Side-chain changes in a nanobody against a helix-turn-helix domain

The target is a helix-turn-helix domain protein from Oscillospiraceae. Its site is a largely helical surface mixing nonpolar and polar side chains.

Target sequence: MKEVKSNVITGKEFKEIREYKGLSLRDVAKFCDVSPQLIGQIEQGKKYFTENNYQQIIDAMNLATVAKASGELEKHKGIKLTTNK

The binder is a nanobody, numbered sequentially along its chain, and starts as: QVQLQESGGGLVQAGGSLRLSCAASGTTISLYATGWYRQAPGKEREFVATIVGRGATLYADSVKGRFTISRDNAKNTVYLQMNSLKPEDTAVYYCAVIDLNVPVKFYWGQGTQVTVSS

The predicted pose of the binder on its target:
Amino acid sequence: MKEVKSNVITGKEFKEIREYKGLSLRDVAKFCDVSPQLIGQIEQGKKYFTENNYQQIIDAMNLATVAKASGELEKHKGIKLTTNK
Amino acid sequence: QVQLQESGGGLVQAGGSLRLSCAASGTTISLYATGWYRQAPGKEREFVATIVGRGATLYADSVKGRFTISRDNAKNTVYLQMNSLKPEDTAVYYCAVIDLNVPVKFYWGQGTQVTVSS
């Protein structure tokens, strides 16, 4: 039974966007309290976004995208792109 | 056309505080990620902080616990509260509006100088 949601993307759409951005399930899960396994189940249609987890997971994908674009997600790709850690 | 104007930089002694502001026009910042980056002389521009969605944040390790990013959607403005400043924080600070589509697009302000004296 699908949960009722408004103005949200589907799990399949989430997967397509995440993969197009080059982000793993673990990359996204770094930024929320939702496991990579549950995110994967939502993507496969075995589970659904709820009101409680949707915004968390969307924010996590957005944070992961900023982190990747800022060199904060990956260690080094031949140049140092991270802040002083 | 997106335009960003930073303010609030200046000279401050180590241990002091500054609050940076970035007023945006030509877009609604609540629809984007926003953040702060900094560039010291001779170094690459580096990430400081970002705020996305309805307030989720990420900080560089070097500023965690000292800096706080926030956003006032009614004023279309993003802020950086900088406490416990160190000489190592000396840089030009840039506000960014970040379109998270593919490819990621950054819109930059002109920058504001922060100088922390020992």

Every structure and outcome here is computed, and no binding has been measured. Each variant is built on the best design so far, the incumbent, and compared with it. Edits always refer to the binder.

At the start, the binder's CDR2 loop lies against target Phe31 and the helix carrying Gln55 through Val66. CDR3 touches that helix as far as Ala69 and reaches across to target Tyr20 and Lys21. The framework contributes Tyr37, hydrogen-bonded to target Ser70, and Phe47, against target Ser70 and Glu72.

In the Leu31Asp and Arg54Val variant, predicted binding is about as strong as in the incumbent. In CDR1, Asp31 forms a salt bridge with target Lys2, where leucine had no steady contact. In CDR2, valine rests on target Gln55 as arginine did. The new charge pair brings no evident net gain, and the starting design stays.

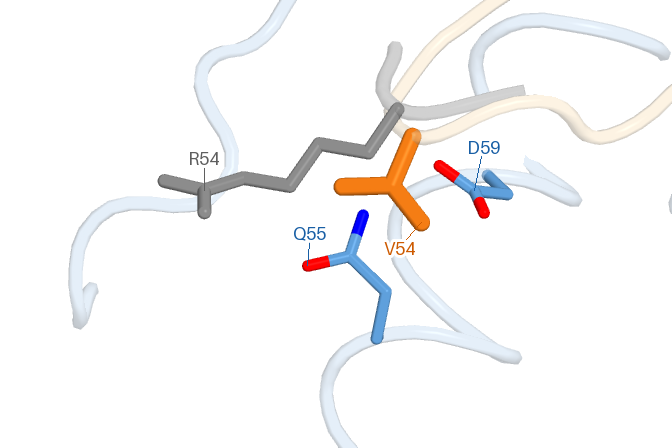
Arg54Val near target Gln55 and Asp59, with the old binder laid onto the new pose, the old side chain gray, the new one orange and target residues blue. The close-ups each come from a single predicted structure, whose polar contacts are dashed; some don't hold up in repeat predictions, and the text doesn't count them.

Should the binder carry Leu100Ile and Val104Phe, its predicted affinity falls sharply. In the incumbent's CDR3, Leu100 lies against target Asn62 and Thr65, its backbone hydrogen-bonded to target Lys21, while Val104 covers target Ala69. The variant has no reliable pose, so we can only suspect that altered branching or added bulk spoils the fit.

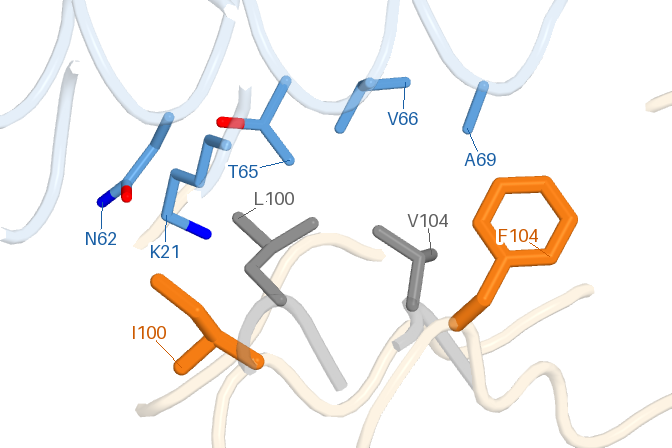
Leu100Ile and Val104Phe, laid onto the earlier pose, beside target Lys21, Asn62, Thr65 and Ala69.

With Thr50Asp and Phe106Ser installed, the binder is predicted to be far inferior. Thr50 in CDR2 sat against target Val66, and Phe106 in CDR3 against target Ala69. No convincing complex emerges, perhaps because a carboxylate and a small hydroxyl side chain make poor partners for these nonpolar residues.

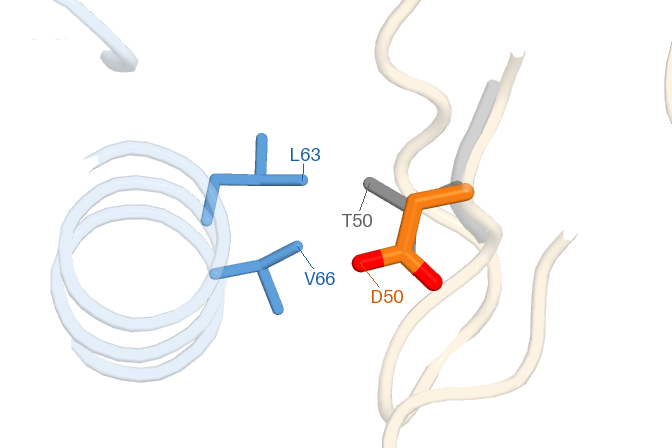
Thr50Asp, laid onto the earlier pose, near target Leu63 and Val66.

Per the model, Val104Ala with Phe106Lys severely impairs recognition of the target. Both original side chains cover target Ala69. Shrinking one and charging the other plausibly strips away that hydrophobic cover, although the variant's placement is too uncertain to show this.

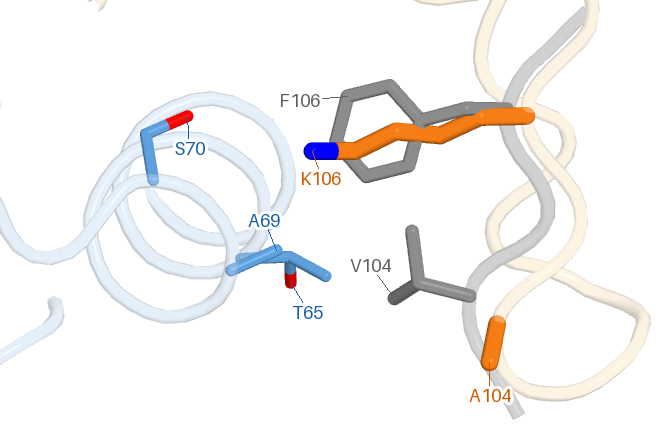
Val104Ala and Phe106Lys, laid onto the earlier pose, near target Thr65, Ala69 and Ser70.

Once Thr50Glu and Thr57Met are made, the binder is expected to grip much more loosely than the incumbent, and its pose becomes uncertain. Thr57 in CDR2 only grazed target Leu63, whereas Thr50 contacted target Val66. Burying an acid is costly, which makes glutamate a suspect without clearing methionine.

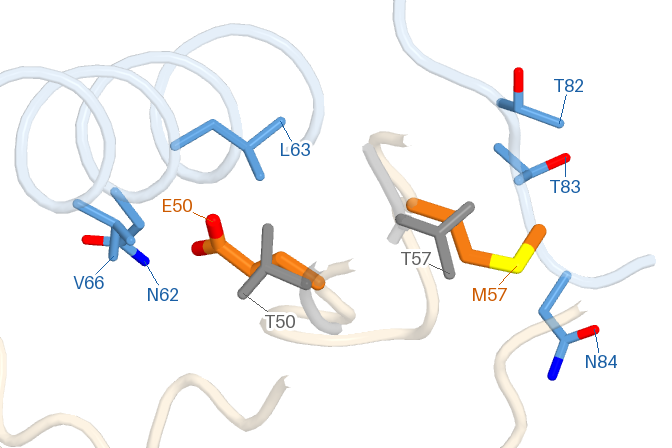
Thr50Glu and Thr57Met with target Asn62, Leu63 and Val66.

In the Val52Met and Ile98Gly variant, the computed association is far weaker, with no dependable pose. Val52 in CDR2 nestled against target Asp59, Asn62 and Leu63, and Ile98 in CDR3 against target Val66. Methionine may crowd the first spot, while glycine may leave a cavity and loosen the loop.

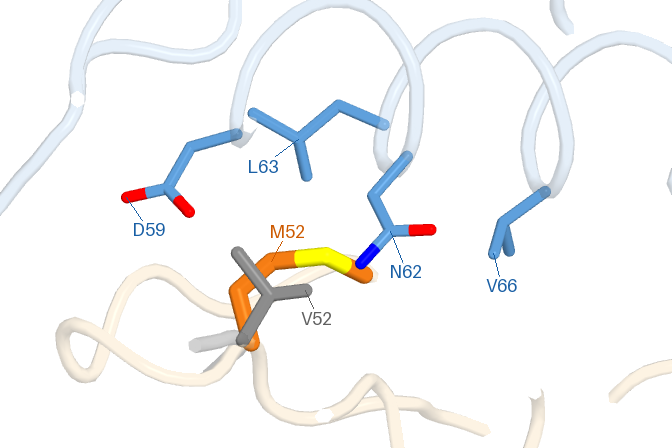
Val52Met near target Asp59, Asn62, Leu63 and Val66.

Should the binder carry Ile98Leu and Phe106Leu, its modelled affinity drops steeply. The original residues met target Val66 and Ala69, respectively, and the variant cannot be placed with confidence. Both replacements are hydrophobic, suggesting that shape matters at one or both positions.

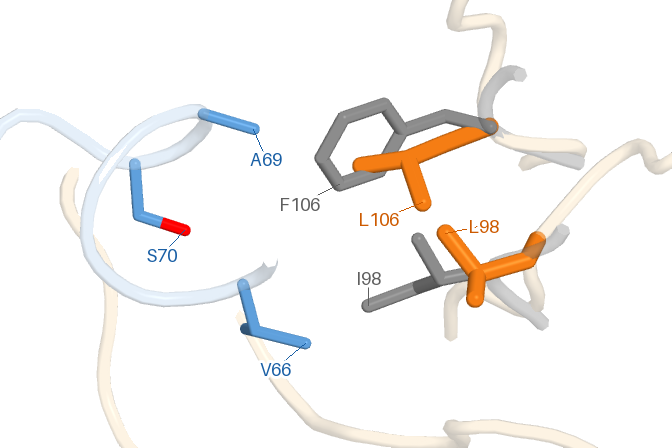
Ile98Leu and Phe106Leu, laid onto the earlier pose, near target Val66, Ala69 and Ser70.

With Leu58Val and Val104Leu installed, the model predicts a much poorer binder and settles on no clear pose. Leu58 in CDR2 touched target Phe31, which valine may struggle to reach. Leucine at 104 may be too long for the space over target Ala69. None of the edits so far is kept.

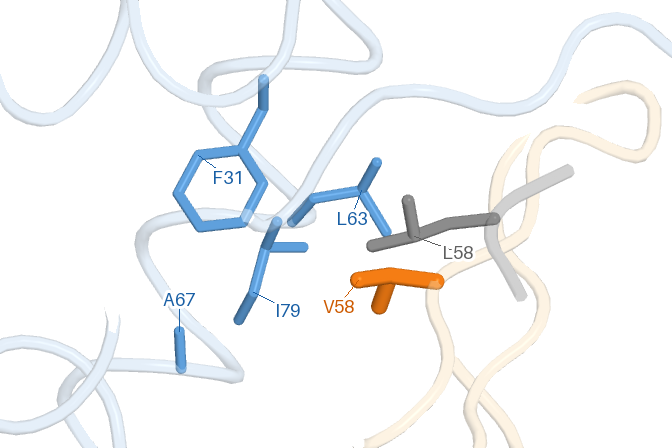
Leu58Val near target Phe31, Leu63 and Ala67.

Per the model, Leu58Tyr with Asn101Ile probably enhances recognition. Tyr58 keeps the contact with target Phe31, leans on target Glu72, and hydrogen-bonds to both Glu72 and target His76. In CDR3, Asn101 only brushed target Lys21, and isoleucine has no steady partner. The contacts point to tyrosine's ring and hydroxyl, though neither edit is tested alone. Both carry forward into the new incumbent.

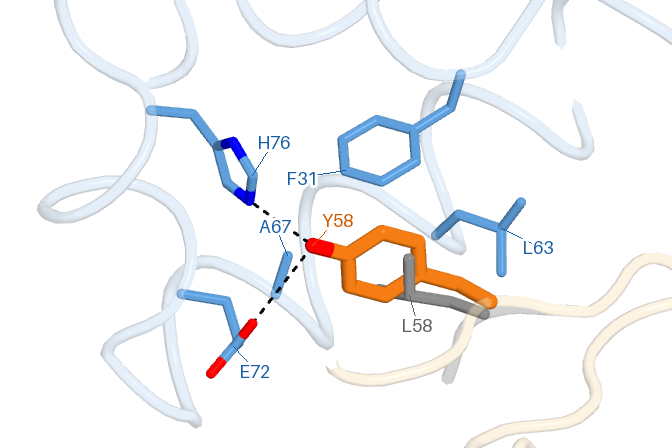
Leu58Tyr with target Phe31, Glu72 and His76.

Once Tyr58Thr and Val102Glu are made, the predicted grip is looser than the incumbent's. Threonine touches target Phe31 and Leu63 but gives up tyrosine's hydrogen bonds. In CDR3, Glu102 keeps valine's contacts with target Tyr20 and Lys21 and adds a salt bridge to the lysine. Binder Val52 also regains a lapsed contact with target Asp59. These gains apparently fail to offset the smaller residue at 58 or the cost of desolvating glutamate.

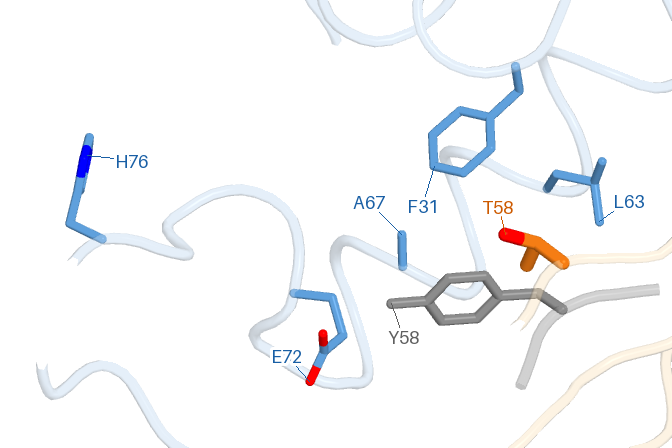
Tyr58Thr with target Phe31, Leu63, Glu72 and His76.

In the Thr50Asn and Arg54Lys variant, modelled binding is much weaker. Asn50 still touches target Val66, but is more polar than threonine. The incumbent's Arg54 lies against target Gln55 and hydrogen-bonds to it, while lysine makes no lasting contact, so keeping the charge does not keep the interaction. Binder Tyr58 also loses its hydrogen bond to target Glu72, although binder Val52 picks up target Asp59.

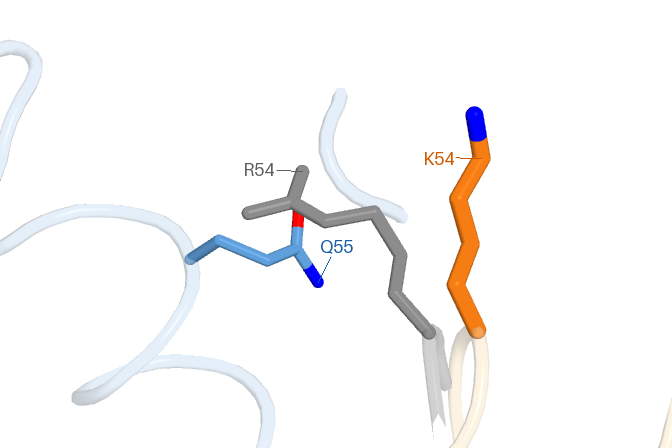
Arg54Lys beside target Gln55.

Should the binder carry Tyr58Asp and Leu100Ala, its expected affinity falls a long way, and no trustworthy pose remains. Aspartate replaces a ring that contacted target Phe31 and Glu72, and may repel the glutamate. Alanine probably leaves much of target Asn62 and Thr65 uncovered.

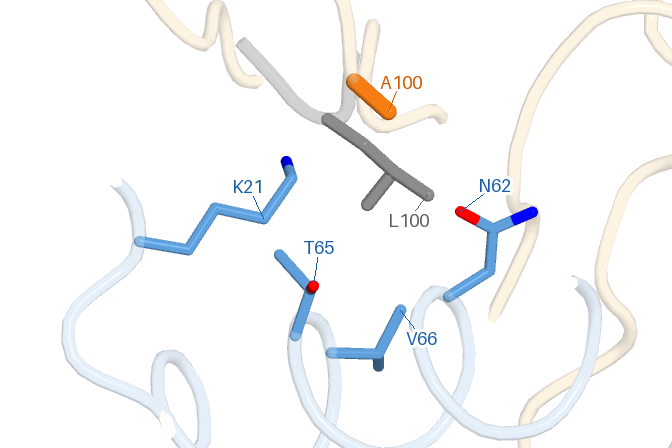
Leu100Ala, laid onto the earlier pose, near target Lys21, Asn62 and Thr65.

With Val52Lys and Ala56Pro installed, the binder is computed to be far inferior, its placement unresolved. Val52 fitted against target Asn62 and Leu63, and Ala56 against target Asp59. Lysine may force a long, charged chain into a tight space, while proline removes a backbone NH and may distort CDR2.

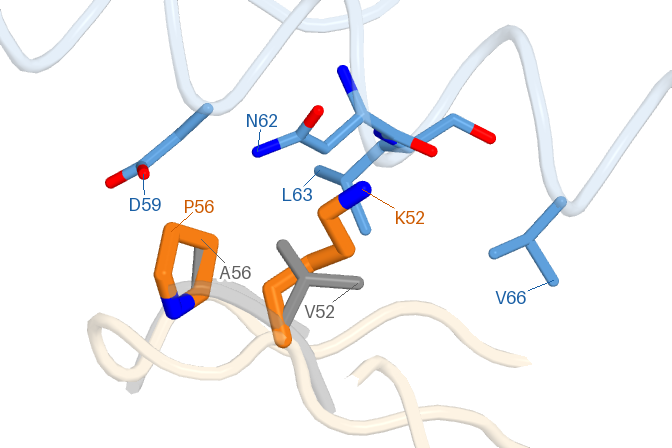
Val52Lys and Ala56Pro, laid onto the earlier pose, near target Asp59, Asn62 and Leu63.

Per the model, Arg54Tyr with Tyr58Leu probably improves recognition. Where arginine engaged only target Gln55, the binder's Tyr54 spreads across target Gln55, Ile58 and Asp59. The backbone at binder positions 54, 55 and 56 now hydrogen-bonds to that aspartate, and binder Val52 rests against it. Restored Leu58 keeps target Phe31 but loses target Glu72 and His76. The better seating of CDR2 seems to outweigh that loss, and this variant becomes the incumbent, retaining Ile101.

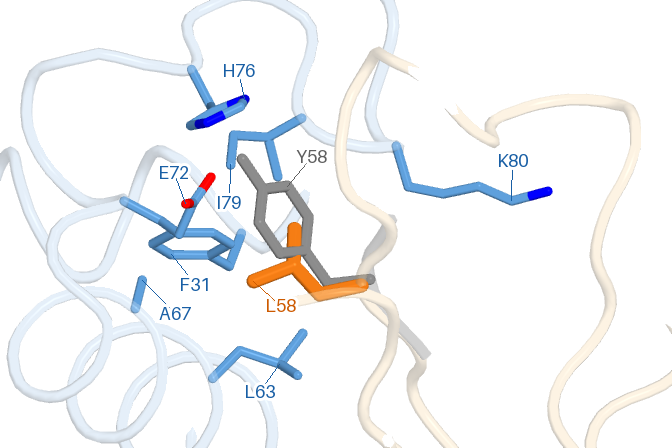
Tyr58Leu with target Phe31, Leu63, Glu72 and His76.

Once Tyr54Leu and Val102His are made, the binder is predicted to hold far more loosely. Leu54 keeps the backbone bond to target Asp59 but lies on target Gln55 and Gln56, away from target Ile58. His102 lets go of target Tyr20 and Lys21. The pose shifts, and despite new contacts elsewhere, binder Tyr37 leaves target Ser70 and binder Phe47 leaves target Glu72. The edited positions may help hold the whole nanobody in register.

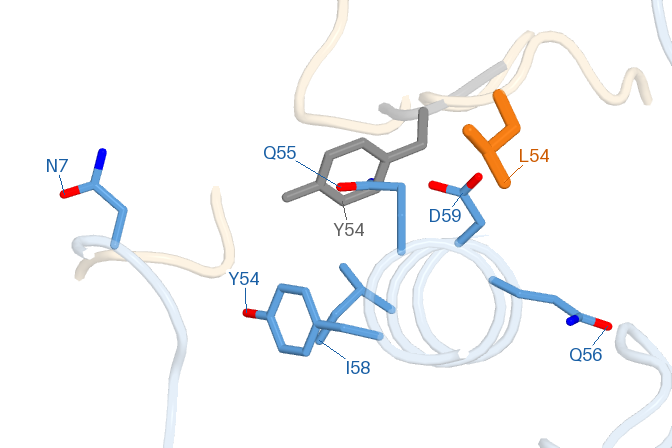
Tyr54Leu with target Gln55, Gln56, Ile58 and Asp59.

In the Gly55Phe and Val102Phe variant, predicted binding is weaker than the incumbent's. Phe102 still meets target Tyr20 and Lys21, but Phe55 lacks glycine's backbone bond to target Asp59. As the pose shifts, binder Leu100 gains target Val66, while binder Tyr54 loses target Gln55, Ile58 and its own bond to Asp59. Glycine may allow a turn that phenylalanine resists.

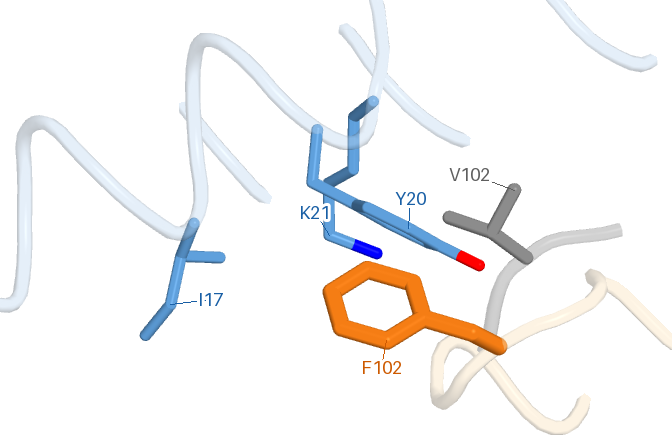
Val102Phe with target Ile17, Tyr20 and Lys21.

Should the binder carry Ile98Gln and Val104Pro, its computed affinity falls markedly. The nanobody adopts a different pose. Gln98 hydrogen-bonds to target Lys21 and touches target Thr65 instead of Val66, while Pro104 leaves target Ala69 for Ile17, Tyr20 and Lys21. These contacts appear to be poor substitutes for the original hydrophobic pairings.

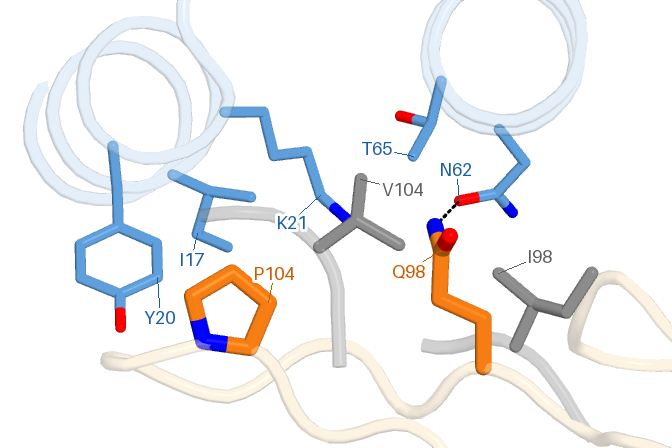
Val104Pro and Ile98Gln, with the old binder laid onto the new pose, near target Ile17, Tyr20, Lys21 and Thr65.

The best design overall is therefore the Arg54Tyr and Tyr58Leu variant. It differs from the start only by Arg54Tyr and Asn101Ile, is predicted to bind better, and has a confidently modelled interface.

Final sequence: QVQLQESGGGLVQAGGSLRLSCAASGTTISLYATGWYRQAPGKEREFVATIVGYGATLYADSVKGRFTISRDNAKNTVYLQMNSLKPEDTAVYYCAVIDLIVPVKFYWGQGTQVTVSS

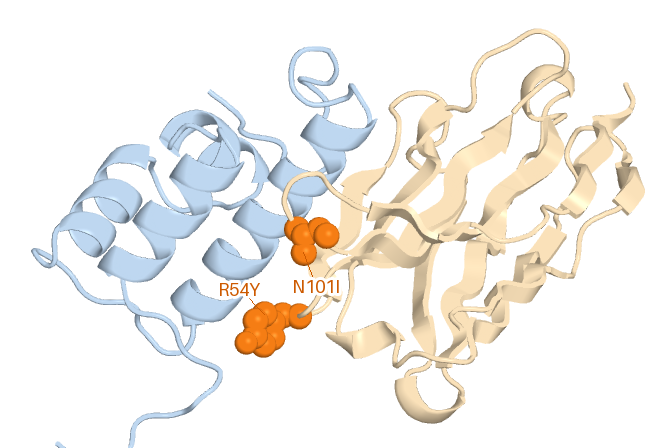
The whole final complex, with the target pale blue, the binder pale orange and side chains that differ from the start as orange spheres.

The predictions favor a binder that fits closely along the target helix from Gln55 to Ser70. In CDR2, that means tyrosine at 54, with Gly55 and Ala56 presenting their backbone to target Asp59, and compact, uncharged Thr50 and Val52 alongside. Position 58 suits leucine or tyrosine against target Phe31. In CDR3, the favored set is hydrophobic: Ile98 on target Val66, Leu100 on target Asn62 and Thr65, Val102 on target Tyr20 and Lys21, and Val104 and Phe106 on target Ala69. Framework Tyr37 and Phe47, never edited, complete the interface at target Ser70 and Glu72. Ile101 has no demonstrated role.

The predictions disfavor charges at binder positions 50, 52 and 106, bulk at 55, and even conservative reshaping around target Val66 and Ala69. Added salt bridges bring no net gain in the variants that form them. Because the edits come in pairs, these preferences are inferences about individual positions, and together they favor matched shape and backbone hydrogen bonds over added charge.